Reading a minibinder interface, one mutation at a time

The target is a pilus retraction motor protein from Cupriavidus, or possibly one domain of it: MNLLLDTHIALRALYDPGALSQAATALLQSLEHELLVSDASIWEVAIKHAKRPADIQAPPQEFHADLLAAGWTIAPISTAAVLGTHALPPIHGDPFDRLLIAQAQAQDLHLVSADQMIAQYQPALGTPERILVV

The starting design is a minibinder of 88 residues: MTEEKYREYIRLARELQRLEEERGSDSPEFKRAARELNRVAQSLAEAAGRSLSAEELLALIERIKDVAGVKNVLPAVFAVRKVLKEAQ

Computed backbone of the complex, before any changes:
Amino acid sequence: MNLLLDTHIALRALYDPGALSQAATALLQSLEHELLVSDASIWEVAIKHAKRPADIQAPPQEFHADLLAAGWTIAPISTAAVLGTHALPPIHGDPFDRLLIAQAQAQDLHLVSADQMIAQYQPALGTPERILVV
Amino acid sequence: MTEEKYREYIRLARELQRLEEERGSDSPEFKRAARELNRVAQSLAEAAGRSLSAEELLALIERIKDVAGVKNVLPAVFAVRKVLKEAQ
Repeated sequence: MNLLLDTHIALRALYDPGALSQAATALLQSLEHELLVSDASIWEVAIKHAKRPADIQAPPQEFHADLLAAGWTIAPISTAAVLGTHALPPIHGDPFDRLLIAQAQAQDLHLVSADQMIAQYQPALGTPERILVV
Repeated sequence: MTEEKYREYIRLARELQRLEEERGSDSPEFKRAARELNRVAQSLAEAAGRSLSAEELLALIERIKDVAGVKNVLPAVFAVRKVLKEAQ
């Protein structure tokens, strides 16, 4: 599978894997999956680090370098993904999460998240199942 | 050379455990050591990839998991995955 990691999962996998659930750890250990991180997640890290550097595990330049060093793919944001956010139901207000959901749909990826709220979007996405809650 | 990198990886994994106990995983010291473990993982996987088969690389992952635990094996998994992918 092509796994689009949400920002929290990506940061934990790189910098605090002990905080990952057993399900997340098992999924990420599989050598058969491709691991991807969105440009949206890099932007989220940049915003959070600029605001409160102590609240984030790495500055954005180091996060970017570490993704590449780990062999993860950066998934660029497409216009189709951005427009796709408009079609999503108004379940919650997090614009980064909504963009990641729309990106997974537009780019044929599986979004990996620990947030049960994100699973509520799945009926609007149809088939195949796009959201893996870990 | 691979054995030296392996010993460095295990030493850093144990240092991370010590830092977590003494300062917590949100401390600057822990975060720095976690980033260093990822860099050592890349160095180990590159060295191992030059001399070990894919099967032997998988065995190396299992050896690290047995010694350093599931918590600290992921950097090695990511690094080995990259080496195996680039070899294709």

The site has two neighboring parts. Binder helix 2 lies against target L14, Y15, Q57, E62 and A69, with helix 1 near target D16. Binder helix 4 runs from target P17 and G18, past L28 and Q29, to E34 and G71, and sets its F78 against a nonpolar patch that includes target A13, L35 and W72.

All structures and binding outcomes here come from computation, not measurement. Each round mutates the current lead, meaning the best binder so far, and is judged against it.

Q: Binder K65 only grazes target Q29, while V77 rests against it. What does K65H+V77A do?

A: The predicted loss is large, and no reliable binding pose emerges. Alanine may be too short to support target Q29, though the histidine could also be responsible. The starting design stays.

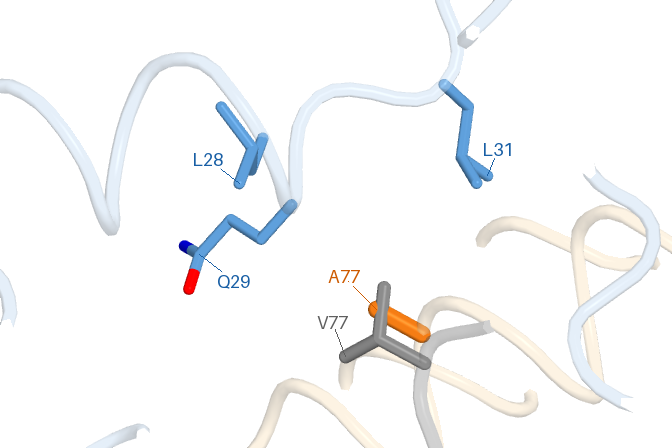
V77A is shown near target L28, Q29 and L31, with the old side chain gray, the new one orange and target residues blue. Dashes in these pictures mark polar contacts in a single prediction; some don't hold up in repeat predictions, and the text doesn't count them.

Q: Binder L58, on helix 3, leans on target L31. How does L58M fare?

A: Computed binding is about unchanged, and the mutation is not kept. Methionine also meets target L31, suggesting that either flexible nonpolar chain serves, although binder V70 loses touch with target T25.

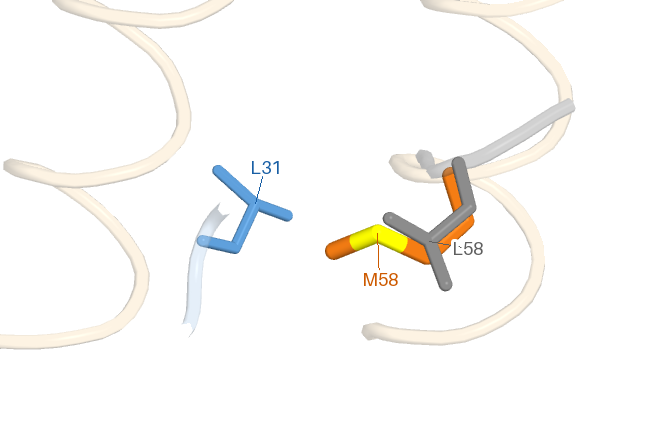
L58M is shown beside target L31.

Q: Binder N38, on helix 2, hydrogen-bonds to the backbone of target L14, and L58 touches target L31. What about N38E+L58F?

A: The pair is computed to be strongly unfavorable and is dropped, with the binder's placement uncertain. Glutamate cannot donate a hydrogen bond as asparagine does, and a rigid ring may fit poorly at 58. Either could be the cause.

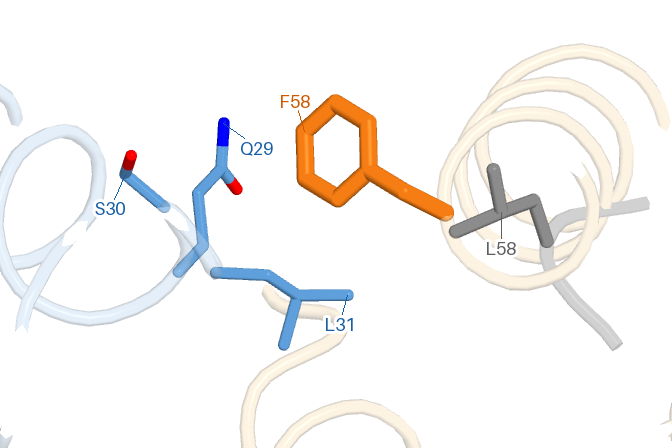
L58F is shown with target Q29, S30 and L31.

Q: Binder L74 contacts target P17, L28 and Q29. Binder R81 hydrogen-bonds to the target backbone at L28 and S30 and lies along L31 and L35. What follows from L74H+R81Y?

A: Computed binding goes down sharply, and the pair is discarded. There is no dependable pose to inspect, but tyrosine probably cannot reproduce arginine's backbone bonds, and histidine brings polarity to a largely nonpolar contact.

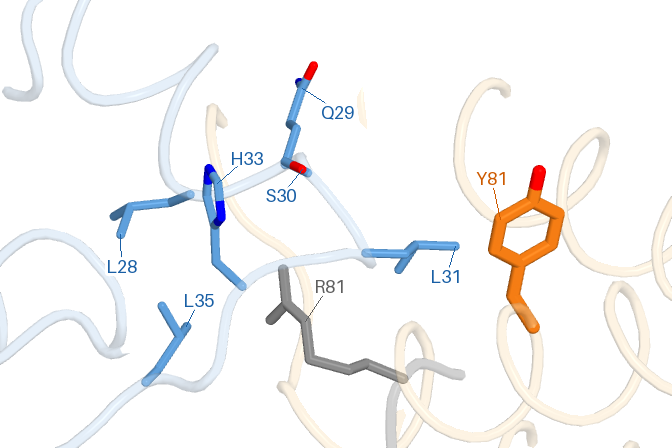
R81Y is overlaid on the earlier design's pose, among target L28, Q29, S30, L31, H33 and L35.

Q: Binder R35, on helix 2, lies against target Y15, bonds to the backbone of Q57 and forms a salt bridge with E62. What does R35N do?

A: It is predicted to impair binding greatly, so arginine stays. Asparagine makes no lasting contact, and binder K31, A34 and N38 lose contacts too, despite new bonds from helix 4. A long, positive side chain seems to hold helix 2 in place.

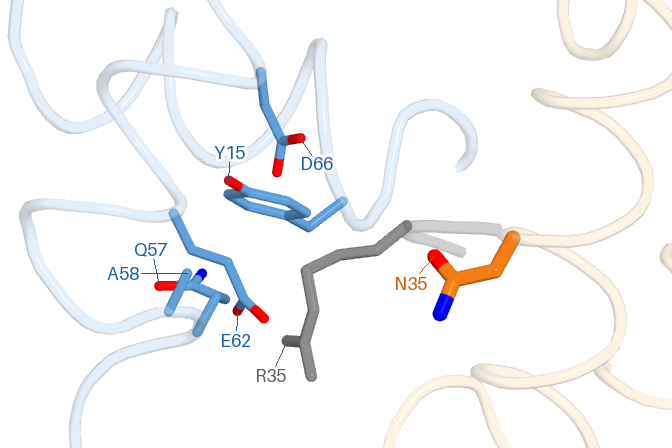
R35N is shown with target Y15, Q57, A58, E62 and D66.

Q: R35A+K71M changes the same arginine along with binder K71, which touches target G18. What is the result?

A: The predicted effect is negative, and neither is kept. M71 still meets target G18, but A35 has no stable partner and other helix 2 contacts disappear, again suggesting a need for reach and charge.

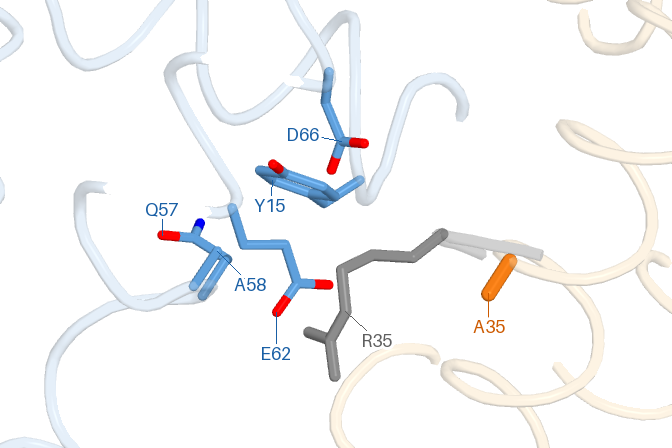
R35A is shown with target Y15, Q57, A58, E62 and D66.

Q: Binder E20, on helix 1, sits near the likewise negative target D16, and loop residue V70 touches target T25. How does E20R+V70P do?

A: It brings a large predicted gain and becomes the current lead. R20 forms a salt bridge with target D16, and the P70 backbone hydrogen-bonds to target Q29. Binder K71 takes over from L74 at target P17. Turning repulsion into attraction probably helps, and proline may stiffen the loop, but their shares cannot be separated.

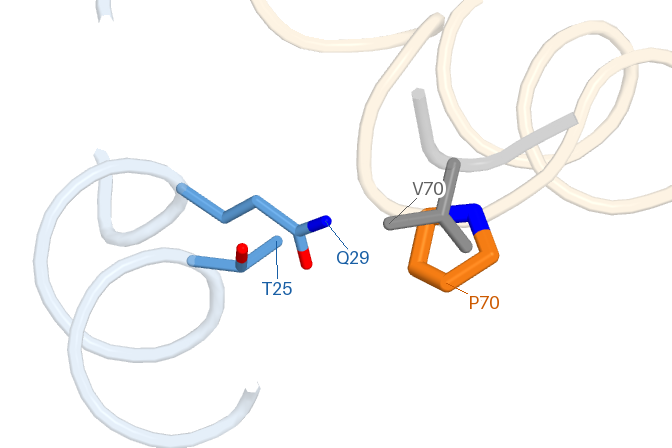
V70P is shown beside target T25 and Q29.

Q: Binder Q42 rests on target A69, and K65 skims target Q29. What happens with Q42H+K65E?

A: Computed binding goes down, and the pair is set aside. H42 hardly reaches target A69, and binder K82 loses its bond there. E65 bonds to target Q29 while P70 stops doing so, perhaps a poor trade.

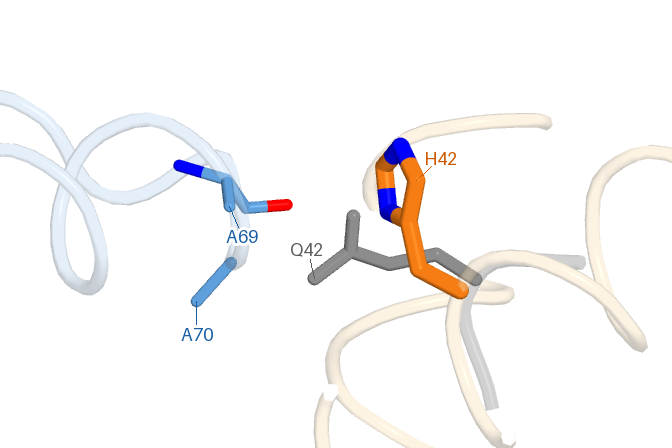
Q42H is shown beside target A69 and A70.

Q: The backbone of binder P70 bonds to target Q29, while K85 pairs with target E34 and bonds to the G71 backbone. What does P70L+K85T do?

A: The predicted effect is strongly negative, leaving no trustworthy pose, and the current lead stands. Threonine cannot supply the salt bridge, and leucine may loosen the loop.

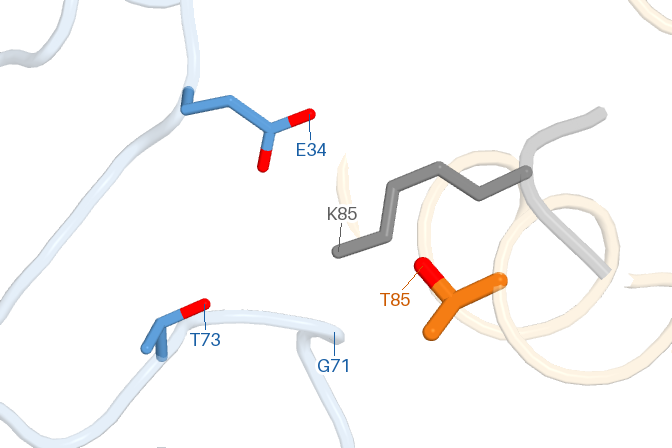
K85T is shown with target E34, G71 and T73.

Q: Binder A54, on helix 3, has no consistent contact with the target. What does A54R do?

A: It is predicted to improve binding and joins the current lead. Arginine makes no consistent contact either, so the contacts do not explain the gain.

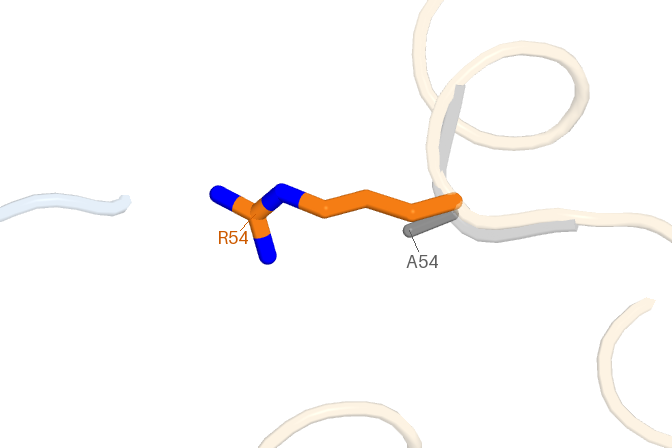
A54R is shown with no target residue close enough to draw.

Q: Binder Q42 still sits against target A69. What about Q42I?

A: The predicted effect is neutral, and glutamine stays. Isoleucine covers the same alanine, suggesting that this contact does not require a polar group.

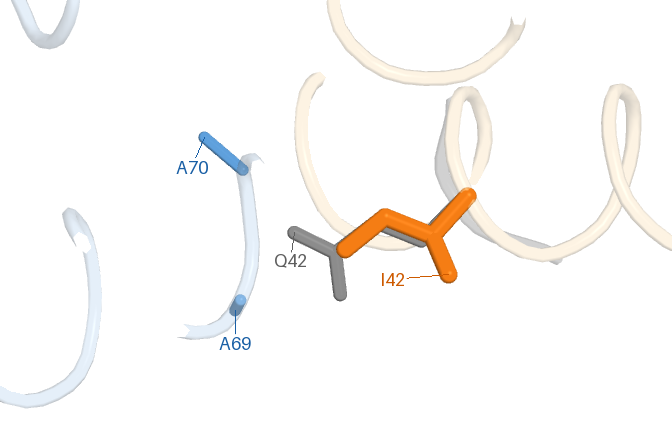
Q42I is shown beside target A69 and A70.

Q: Binder N38 bonds to the target L14 backbone, and K65 brushes target Q29. How does N38Q+K65M fare?

A: The result is a predicted loss, and both are dropped. The new residues keep those contacts, but P70 loses its bond to target Q29 and K71 slips off target P17 and T25. The longer glutamine may shift the binder, though methionine's part is unknown.

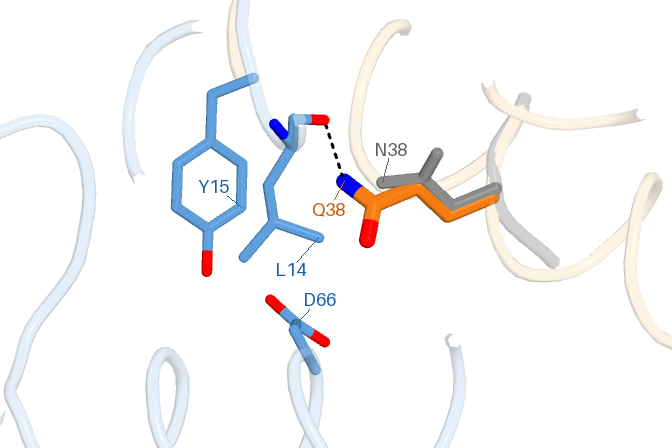
N38Q is shown with target L14, Y15 and D66.

Q: Binder F30, on helix 2, lies against target D16, and L74 against target L28 and Q29. What comes of F30N+L74F?

A: Computed binding falls steeply, and the pair is rejected. F74 additionally reaches target P17, L20 and T25, but N30 holds nothing. The R20 salt bridge disappears, as do bonds from K71 to target G18 and K82 to target A69. Wider packing apparently cannot offset these losses.

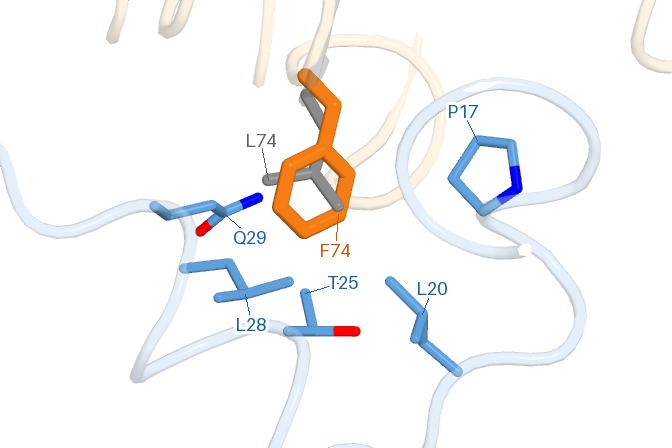
L74F is shown among target P17, L20, T25, L28 and Q29.

Q: Binder K71 now touches target P17, G18 and T25 and bonds to the G18 and L20 backbones. Binder K65 remains at the edge of target Q29. What does K65L+K71V do?

A: It is computed to be unfavorable, so both lysines stay. L65 remains marginal. V71 touches target P17 and G18 but cannot make lysine's hydrogen bonds, a plausible cost.

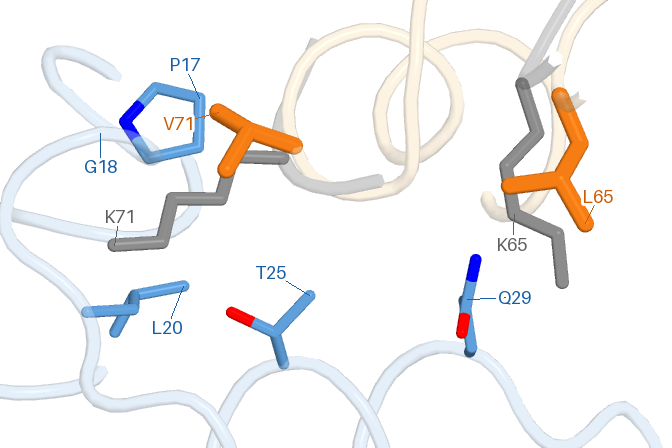
K71V and K65L are shown with target P17, G18, L20, T25 and Q29.

Q: Binder Q42 contacts target A69, and V73, on helix 4, contacts target Q29. What about Q42R+V73E?

A: The pair is predicted to impair binding and is not kept. R42 adds a salt bridge to target D66, but E73 only grazes target T25 and Q29, and binder P70 and K82 lose their hydrogen bonds. Those losses may outweigh the new bridge.

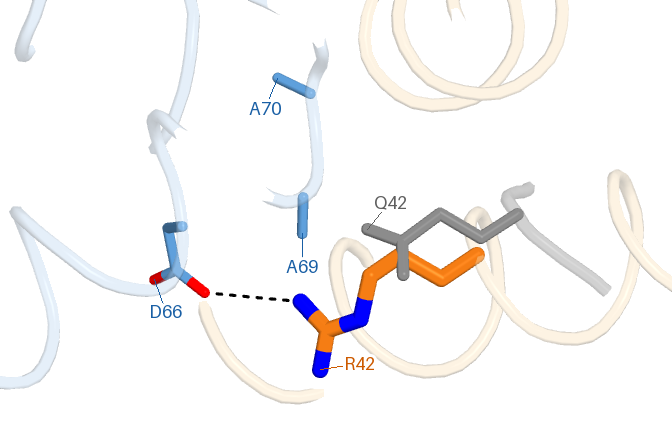
Q42R is shown with target D66, A69 and A70.

Q: Binder K82, on helix 4, bonds to the target A69 backbone and lies over G71. What does K82S do?

A: Computed binding goes down, and lysine is retained. Serine scarcely reaches target A69, A70 and G71, so it is probably too short, even though binder F78 gains contacts.

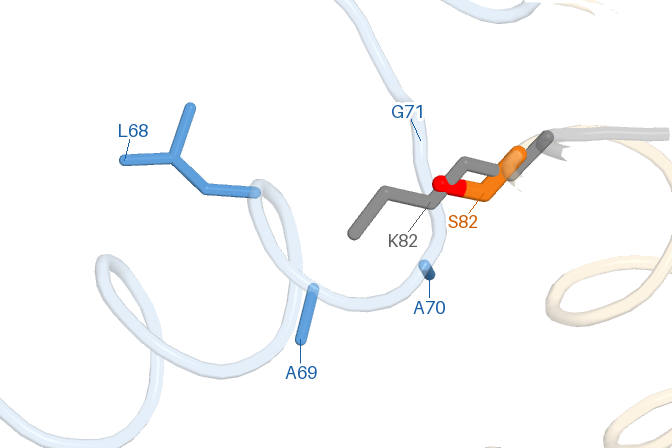
K82S is shown with target L68, A69, A70 and G71.

Q: P70G+K82M changes that same lysine and the proline whose backbone bonds to target Q29. How does it fare?

A: The predicted effect is negative, and the current lead is unchanged. G70 keeps the bond, while M82 touches target G71 without bonding to A69, and binder R81 loses its bond to target L28. A looser loop or the missing bonds could be responsible.

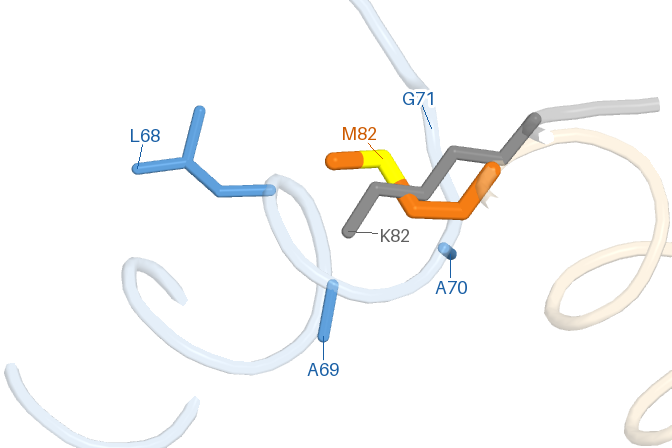
K82M is shown with target L68, A69, A70 and G71.

Q: Binder K31 now only skims target A54, I56 and Q57, while R35 meets target Y15 and pairs with E62. What does K31T+R35K do?

A: Computed binding goes up, making this the current lead. T31 settles against target Q57. K35 keeps the target Y15 contact and E62 salt bridge, adds packing on E62 and bonds to the Q57 backbone. Lysine preserves the reach and charge that asparagine and alanine lack, though either mutation may supply the gain.

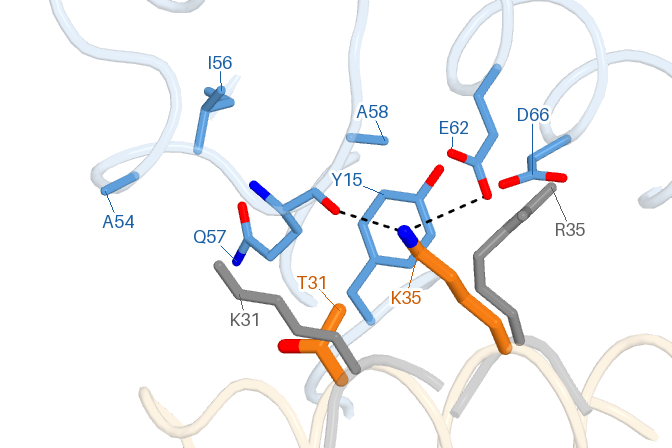
R35K and K31T are shown with target Y15, A54, I56, Q57, A58, E62 and D66.

Q: Binder T31 rests on target Q57, and K82 bonds to target A69 and covers G71. What happens with T31N+K82F?

A: Predicted binding is about level, and the pair is not adopted. N31 bonds to the target Q57 backbone, and F82 spreads over target L68, A69 and G71. These contacts may compensate for lysine's lost bond.

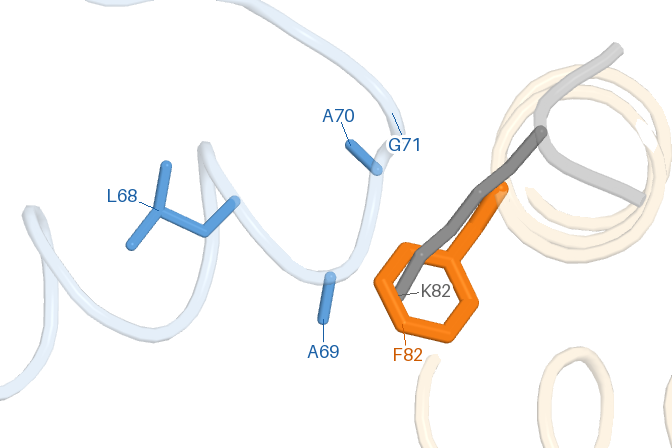
K82F is shown with target L68, A69, A70 and G71.

The best design overall carries E20R+K31T+R35K+A54R+V70P, with a confidently modelled interface and a large predicted gain over the start: MTEEKYREYIRLARELQRLREERGSDSPEFTRAAKELNRVAQSLAEAAGRSLSREELLALIERIKDVAGPKNVLPAVFAVRKVLKEAQ

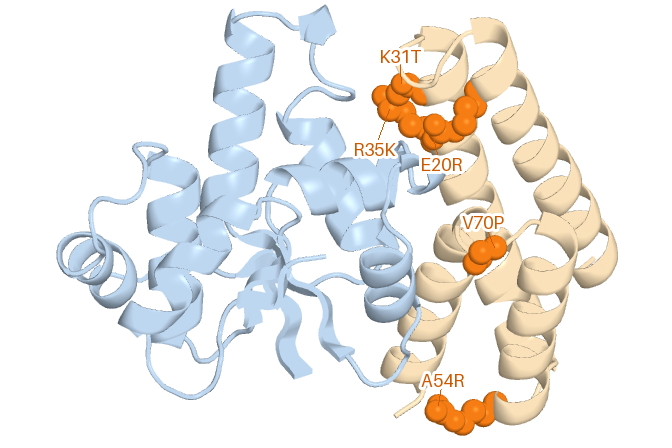
The final complex is shown with the target pale blue, the binder pale orange and side chains that differ from the start as orange spheres.

Against this target, the predictions favor long, positive side chains at binder positions 20, 35 and 85, facing target D16, E62 and E34, with the most direct evidence at 35. They also favor keeping binder N38, K71 and R81, which hydrogen-bond to the target backbone, and P70 with the nonpolar V73, L74 and V77 around target Q29. Most of these preferences are inferred from paired mutations. Binder F78 covers the nonpolar patch but is never varied, and R54 is favored for no visible reason.

There is some latitude in the binder: leucine or methionine at 58, glutamine or isoleucine at 42, and perhaps a small polar residue at 31 and either lysine or phenylalanine at 82. The predictions disfavor short side chains at 35 and 82 and, less certainly, acids at 20, 38 and 73 and rings at 74 and 81. They also warn against adding a contact at the expense of established hydrogen bonds nearby.